# A minibinder on a DprA winged helix domain

The surface covered by the binder belonged to a DprA winged helix domain-containing protein from a Planctomycetota bacterium. It spanned helices, short strands and loops, and mixed nonpolar side chains with charged ones, mostly acidic.

Target sequence: MATNLLALVERIRIALEETGTLSHAELHALVGDGEPPSHLDQALRFLHGREAILIDASDQSVHLRAHVTNSVLEALRYGPVSLDALAAKTPVSIAMVCDVLGWLEREGRIRIDPDDVVSM

Starting binder, 67 residues: SEAEAREEAEEAALAFLKELEASVASGKAPMSREEIIALLREILERYPGSTEIRLQIYKVLYVLNSQ

Here is the predicted structure of the unmutated complex.
Amino acid sequence: MATNLLALVERIRIALEETGTLSHAELHALVGDGEPPSHLDQALRFLHGREAILIDASDQSVHLRAHVTNSVLEALRYGPVSLDALAAKTPVSIAMVCDVLGWLEREGRIRIDPDDVVSM
Amino acid sequence: SEAEAREEAEEAALAFLKELEASVASGKAPMSREEIIALLREILERYPGSTEIRLQIYKVLYVLNSQ
Repeated sequence: MATNLLALVERIRIALEETGTLSHAELHALVGDGEPPSHLDQALRFLHGREAILIDASDQSVHLRAHVTNSVLEALRYGPVSLDALAAKTPVSIAMVCDVLGWLEREGRIRIDPDDVVSM
Repeated sequence: SEAEAREEAEEAALAFLKELEASVASGKAPMSREEIIALLREILERYPGSTEIRLQIYKVLYVLNSQ
């Protein structure tokens, strides 16, 4: 039981490191035939709790946090960018951008002014 | 202290917004779209200096508009 859950976590991690993103359908495809459906939820909670992934509530897709973080930082390389423009420059939803911005601001790596202009 | 009480209220508002996002996403929100928008506006007005709350409000709006 616990061994199967850890194996699922590892399969998800490996697939995410290759692609950066897994759709809901791709995640379900990683669940073995004999594994309970709750294992996917448990594996995602484990990865989310370690801050390795972001989960997009709108479509249940999962994104490697490092991948989204790098995209956001790259978009900021040449100066301040509004939140809307930043979201347009990244290949993920504005919800995923907001998650990363919250984390980056908490770490002191970016600033977000009251008008939602983001800068390094 | 007053700073601690404000931080606790902001944390409670943020936790509520995260729960609201989850219930909207699952289709289990006990509120209409219009009621949710009015509540988000009220929270934003109550905590205008909180970037965390503002970002979380954007996430709730995103899920709401994805329905």

The starting design lay against this surface mainly through its helix 3, while its Ala25, on helix 1, touched target Ala57. All structures and outcomes here came from computational prediction, and none was measured in an assay.

## The contact face of helix 3

The first candidate, E52M+L55Y, was predicted to bind far less tightly than the starting design. Binder Glu52 had formed a salt bridge with target Arg106, and binder Leu55 had rested on target Cys98 and Leu101. The variant could not be placed reliably on the target. Methionine gave up the charge and tyrosine added bulk and a hydroxyl, but their effects could not be separated.

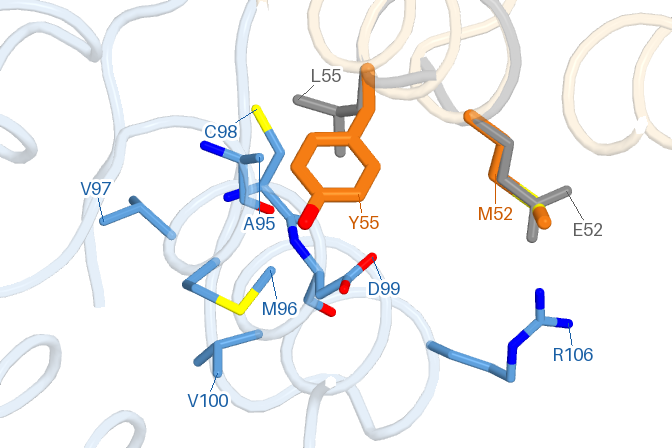
E52M+L55Y laid onto the earlier pose near target Cys98, Asp99 and Arg106, with old side chains gray, new ones orange and target residues blue. These views use one predicted model apiece and draw its polar contacts as dashes; the description keeps to bonds found in a majority of the models.

Y58R+Y62F looked like an upgrade in silico and became the running best. Binder Tyr58 had lain against target Leu83, Cys98 and Asp116, hydrogen bonding to the aspartate. Arg58 kept the Leu83 contact and formed salt bridges with target Asp84 and Asp116. Binder Phe62 met the same target residues as the tyrosine had (Ser58, Ser93, Ile94 and Ala95), and binder Arg54 gained contact with target Pro114. A cation among aspartates was a plausible source of the gain, though neither change was tried alone.

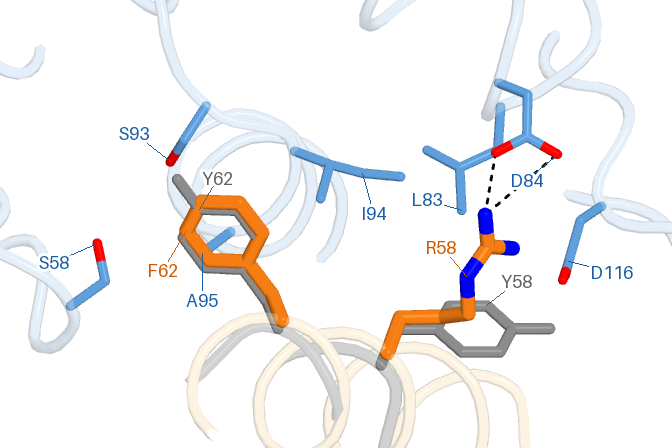
Y58R+Y62F with target Ser58, Leu83, Asp84, Ile94, Ala95 and Asp116.

For R58F+F62N, the prediction was a much looser hold than the running best. Binder Phe58 touched target Leu83, Cys98 and Asp116 but could not replace the arginine's salt bridges. Of the patch the ring at binder position 62 had covered, the small, polar asparagine reached only Ile94. Binder Arg54 also lost target Pro114. Both charge pairing and nonpolar cover had suffered.

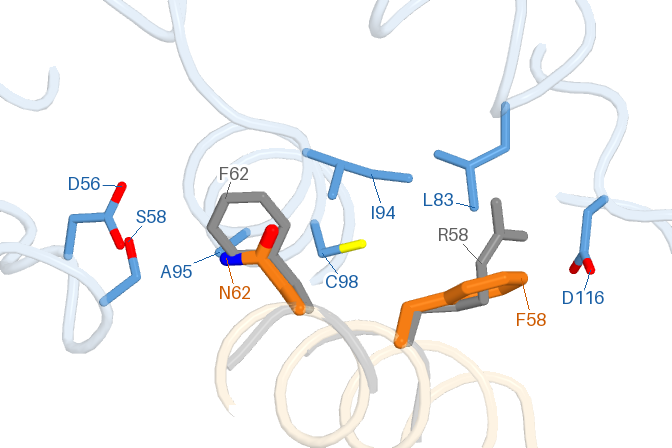
R58F+F62N with target Leu83, Ile94, Ala95, Cys98 and Asp116.

When it came to T51R+F62Q, modelled binding got far worse. Binder Thr51 had sat against target Glu105 and Ile112, and binder Phe62 on the patch around target Ile94. No dependable complex emerged. Arginine may have been too long for its site, or glutamine a poor substitute for the ring.

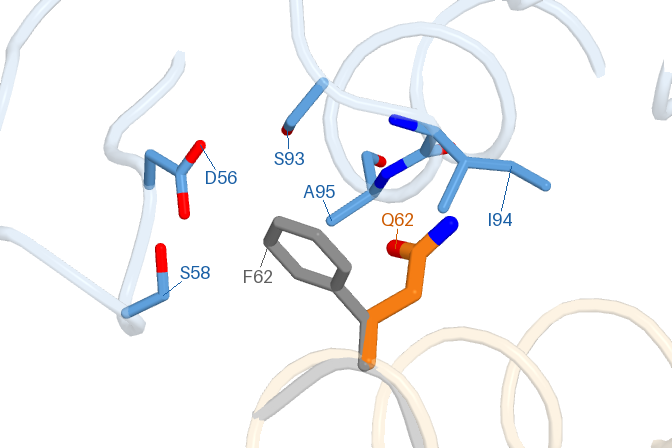
F62Q laid onto the earlier pose near target Ser58, Ser93, Ile94 and Ala95.

What R54E did to predicted binding was reduce it sharply. Binder Arg54 had hydrogen bonded to the backbone of target Asp113, leaned on Pro114 and formed a salt bridge with Asp116. With this change alone, the binder's placement became uncertain. Glutamate could not donate that hydrogen bond and would presumably be repelled by the aspartates.

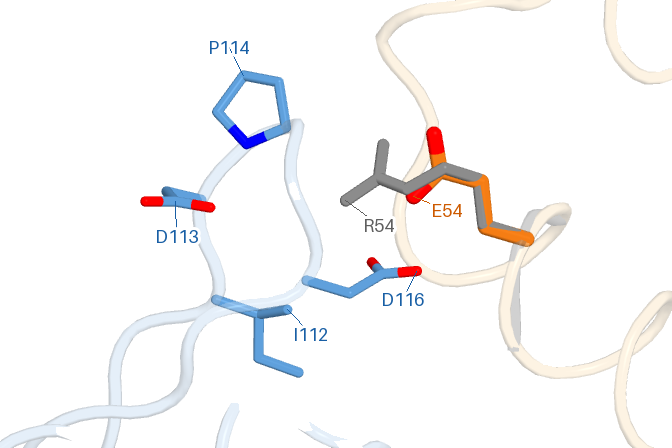
R54E laid onto the earlier pose near target Ile112, Asp113, Pro114 and Asp116.

Checked in silico, T51L+R58W looked like a downgrade. Binder Leu51 kept the threonine's contacts with target Glu105 and Ile112. Binder Trp58 spread over target Leu83, Ile94 and Cys98 and hydrogen bonded to Asp116, but the salt bridges at that position were gone, as was the contact of binder Arg54 with target Pro114. The added nonpolar surface apparently did not repay those losses, although the leucine may also have cost something.

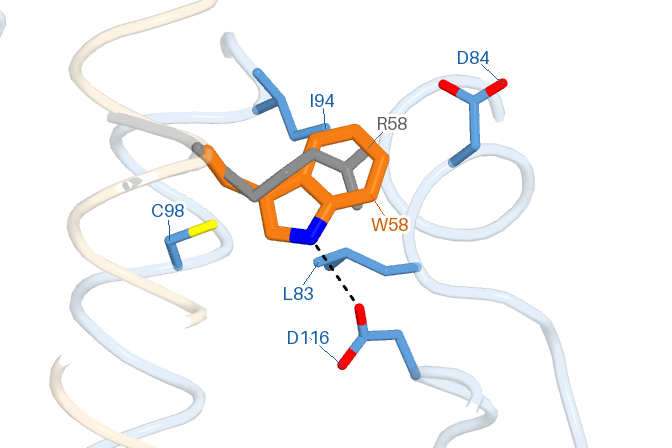
R58W with target Leu83, Asp84, Ile94, Cys98 and Asp116.

The L55R+F62V variant was expected to bind much less tightly than the running best. It put a charge where binder Leu55 had met target Cys98 and Leu101, and shortened the side chain that had covered target Ile94 and Ala95. The model found no convincing arrangement, and either change could have been responsible.

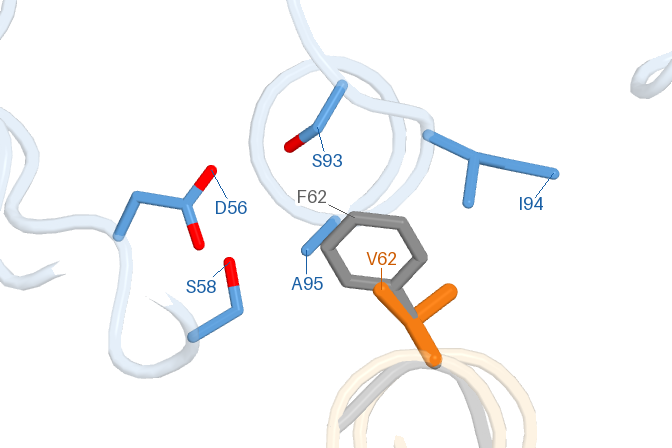
F62V laid onto the earlier pose near target Ser58, Ser93, Ile94 and Ala95.

With R54M+K59L, computed binding fell steeply. Binder Lys59 had run along target Ala95 and Cys98 to a salt bridge with Asp99, while binder Arg54 had paired with target Asp116. The replacements offered nonpolar bulk without charge, and the complex was no longer well defined. Leaving the aspartates unpartnered was a likely cause, but the cost of each change remained unknown.

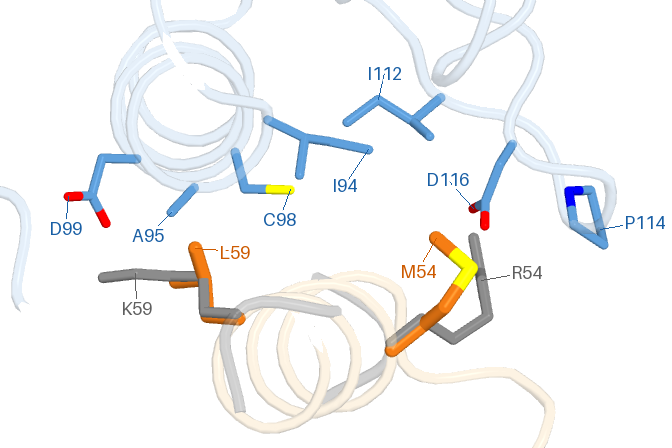
R54M+K59L laid onto the earlier pose near target Ala95, Cys98, Asp99, Pro114 and Asp116.

## Helix 1 beside the target's loop

The effect of E21K on predicted binding was a large reduction. Binder Glu21 had touched target Ala57, whereas the lysine made no lasting contact. Binder Ala25 also came away from Ala57, and binder Lys59 stopped packing against target Asp99. The charge reversal may have shifted how the binder sat, but these modest losses did not fully explain so large a drop.

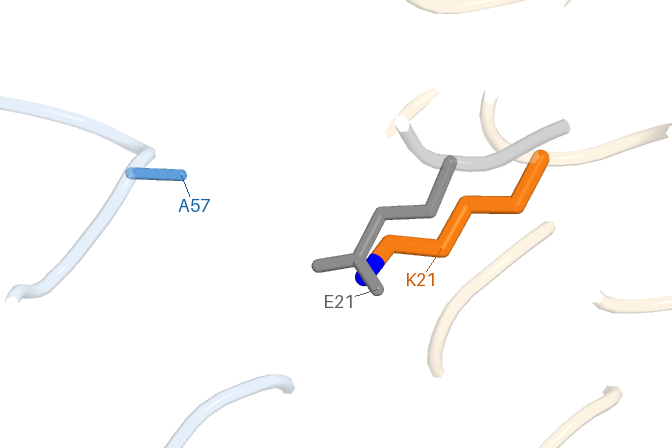
E21K with target Ala57.

## The start of helix 3 and outlying positions

T51S came out of the calculation as an upgrade and was carried forward as the running best. Binder Thr51 had simply rested against target Glu105 and Ile112. Serine kept the Ile112 contact and hydrogen bonded to Glu105, perhaps because losing the methyl group let its hydroxyl turn toward the carboxylate. The gain came even though binder Arg58 gave up its salt bridge with target Asp116, keeping the one with Asp84.

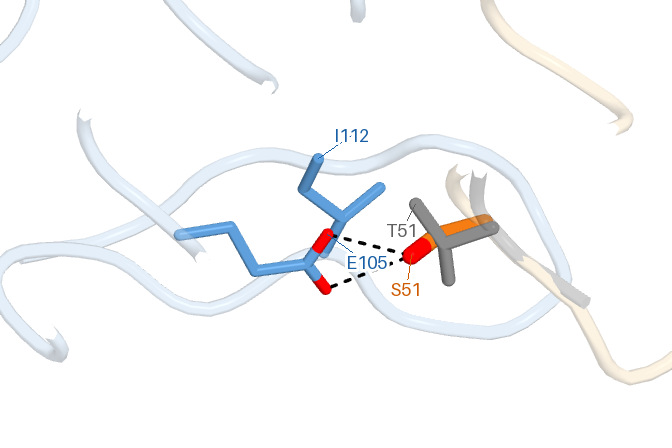
T51S with target Glu105 and Ile112.

The E19G+E34P variant was predicted to bind about as well as the running best and was not kept. These binder positions, in helices 1 and 2, had no persistent contact with the target before or after. Glycine and proline can destabilize helices, so the result was no assurance about folding.

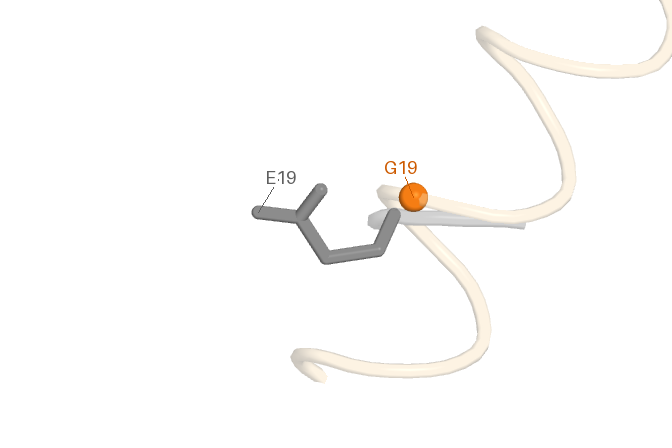
E19G, with no target residue close enough to be drawn.

As for E52D, modelled binding stayed about where it was, and Glu52 was retained. The binder's shorter aspartate lost the salt bridge with target Arg106 and lay near the like charge of target Glu105. The contacts did not explain why this cost so little, but the result suggested that the bridge was dispensable.

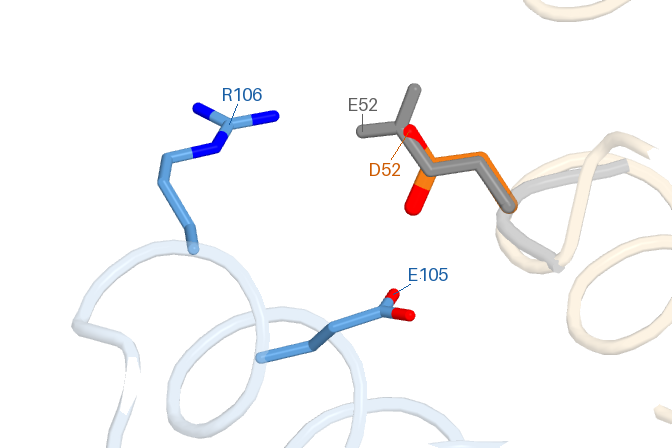
E52D with target Glu105 and Arg106.

## The middle and end of helix 3

What R58A+K59R did to computed affinity was cut it severely. Alanine removed the reach of binder Arg58 to target Leu83 and Asp84. Arginine at binder position 59 preserved the charge that had paired with target Asp99, but in a larger group. No trustworthy pose resulted, and the pairing left open whether Arg59 alone would have been tolerated.

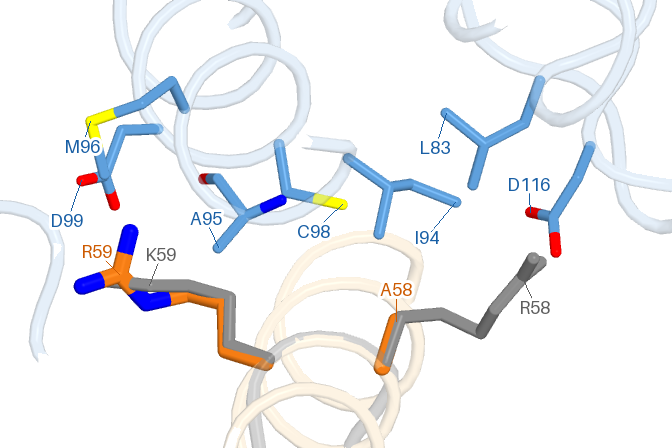
R58A+K59R laid onto the earlier pose near target Leu83, Ala95, Cys98, Asp99 and Asp116.

In silico, L55F+S66Q looked like a major downgrade. Binder Phe55 kept the leucine's contacts with target Cys98 and Leu101 and extended to Leu83 and Ile112, while binder Ser51 lost Ile112. Binder position 66 only grazed target Ser58, as either serine or glutamine. Crowding by the ring seemed the likelier cause, though it was not isolated. Touching more of the target had not made a better design.

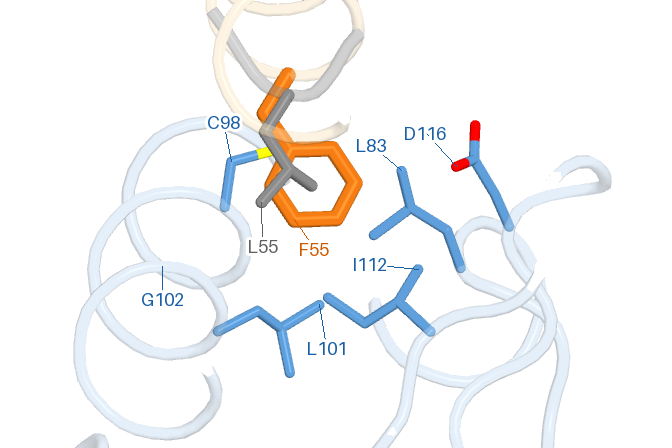
L55F with target Leu83, Cys98, Leu101 and Ile112.

## The outer positions of helix 1 and the center of the interface

E7R+A15V was expected to hold the target about as well as the running best and was set aside. Neither helix 1 position engaged the target steadily in either design, which probably explained why a charge reversal and a bulkier side chain made so little difference.

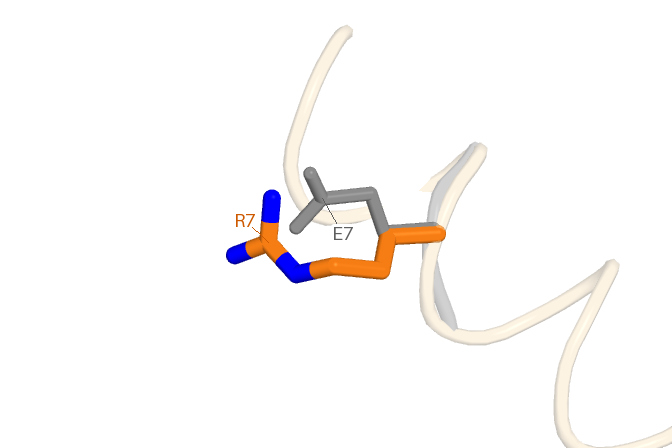
E7R, with no target residue near enough to be shown.

With S23A, predicted binding again stayed about level, and the change was not adopted. Binder Ser23 had no regular partner on the target, and alanine found none, so removing the hydroxyl cost no interface contact.

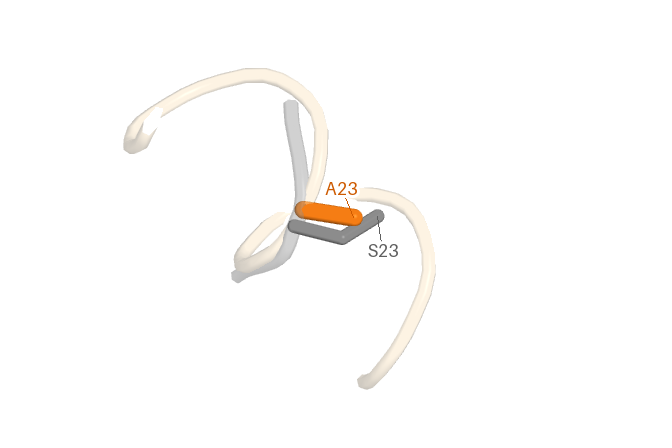
S23A, with no target residue close enough to be drawn.

R58V reduced modelled binding drastically. Binder Arg58 had lain along target Leu83 and paired with Asp84, and the valine variant had no reliable placement. This change stood alone, so it showed that the position mattered in its own right. Short, branched and uncharged, valine probably lacked both the reach and the polar tip that the site favored.

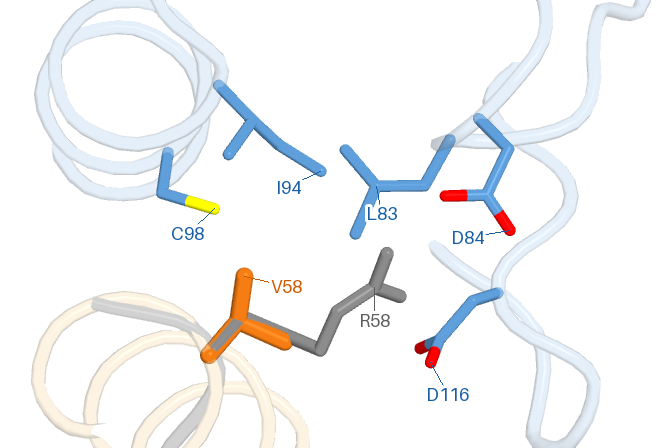
R58V laid onto the earlier pose near target Leu83, Asp84, Cys98 and Asp116.

When checked in silico, L55V proved a large downgrade. Binder Leu55 had fitted against target Cys98 and Leu101, and with valine the model could not settle on a complex. Valine was still nonpolar, but shorter and less suited to a helix. Together with the candidates carrying tyrosine, arginine or phenylalanine here, this suggested a site sensitive to size and shape.

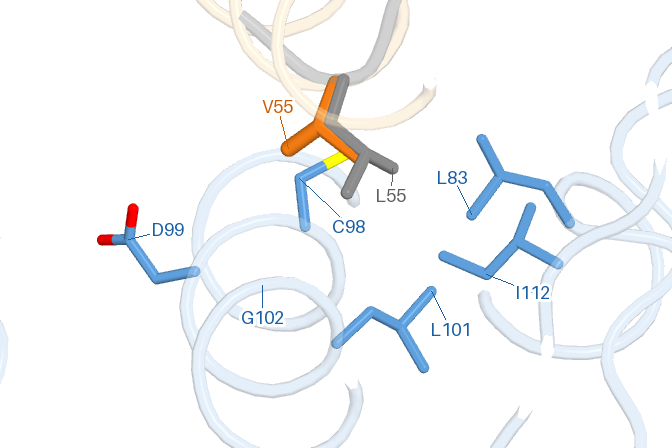
L55V laid onto the earlier pose near target Leu83, Cys98, Leu101 and Ile112.

The E2P variant was predicted to bind about as well as the running best, which stayed unchanged. Binder position 2 made no sustained target contact as either residue, and proline is usually easy to accommodate at the start of a helix.

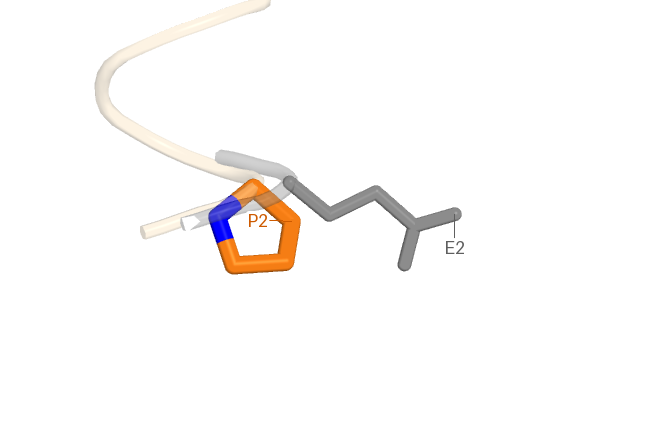
E2P, with no target residue near enough to be shown.

## What the target wants from a binder

The best design overall carried T51S+Y58R+Y62F. It was predicted to bind far better than the starting design, with a confidently modelled interface.

Final binder: SEAEAREEAEEAALAFLKELEASVASGKAPMSREEIIALLREILERYPGSSEIRLQIRKVLFVLNSQ

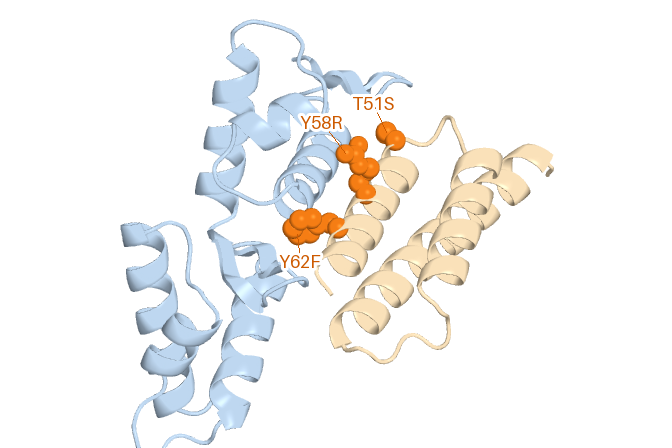
The whole final complex, with the target pale blue, the binder pale orange and the side chains that differ from the start as orange spheres.

The predictions favored a helix that set positive charges against the target's aspartates, around a closely fitted nonpolar center. On the binder, that meant Arg54 for target Asp116 and the Asp113 backbone, Arg58 for target Leu83 and Asp84, and Leu55 for target Cys98 and Leu101. Single changes supported each of these positions, as they did a small hydrogen bond donor, Ser51, facing target Glu105.

The predictions also favored keeping binder Lys59 beside target Asp99 and an aromatic ring at binder position 62 over target Ile94 and Ala95, though those positions were only changed in pairs. Binder Ala25 and Val63 touched target Ala57 in the final model. Binder position 52 accepted a shorter acid, and the changes tried away from the interface made little difference.

The changes to avoid, by these predictions, were reversing the charge of binder Glu21 or Arg54, trading the interface's positive side chains for nonpolar ones, shrinking or enlarging Leu55, and replacing the ring at position 62 with a small or polar side chain.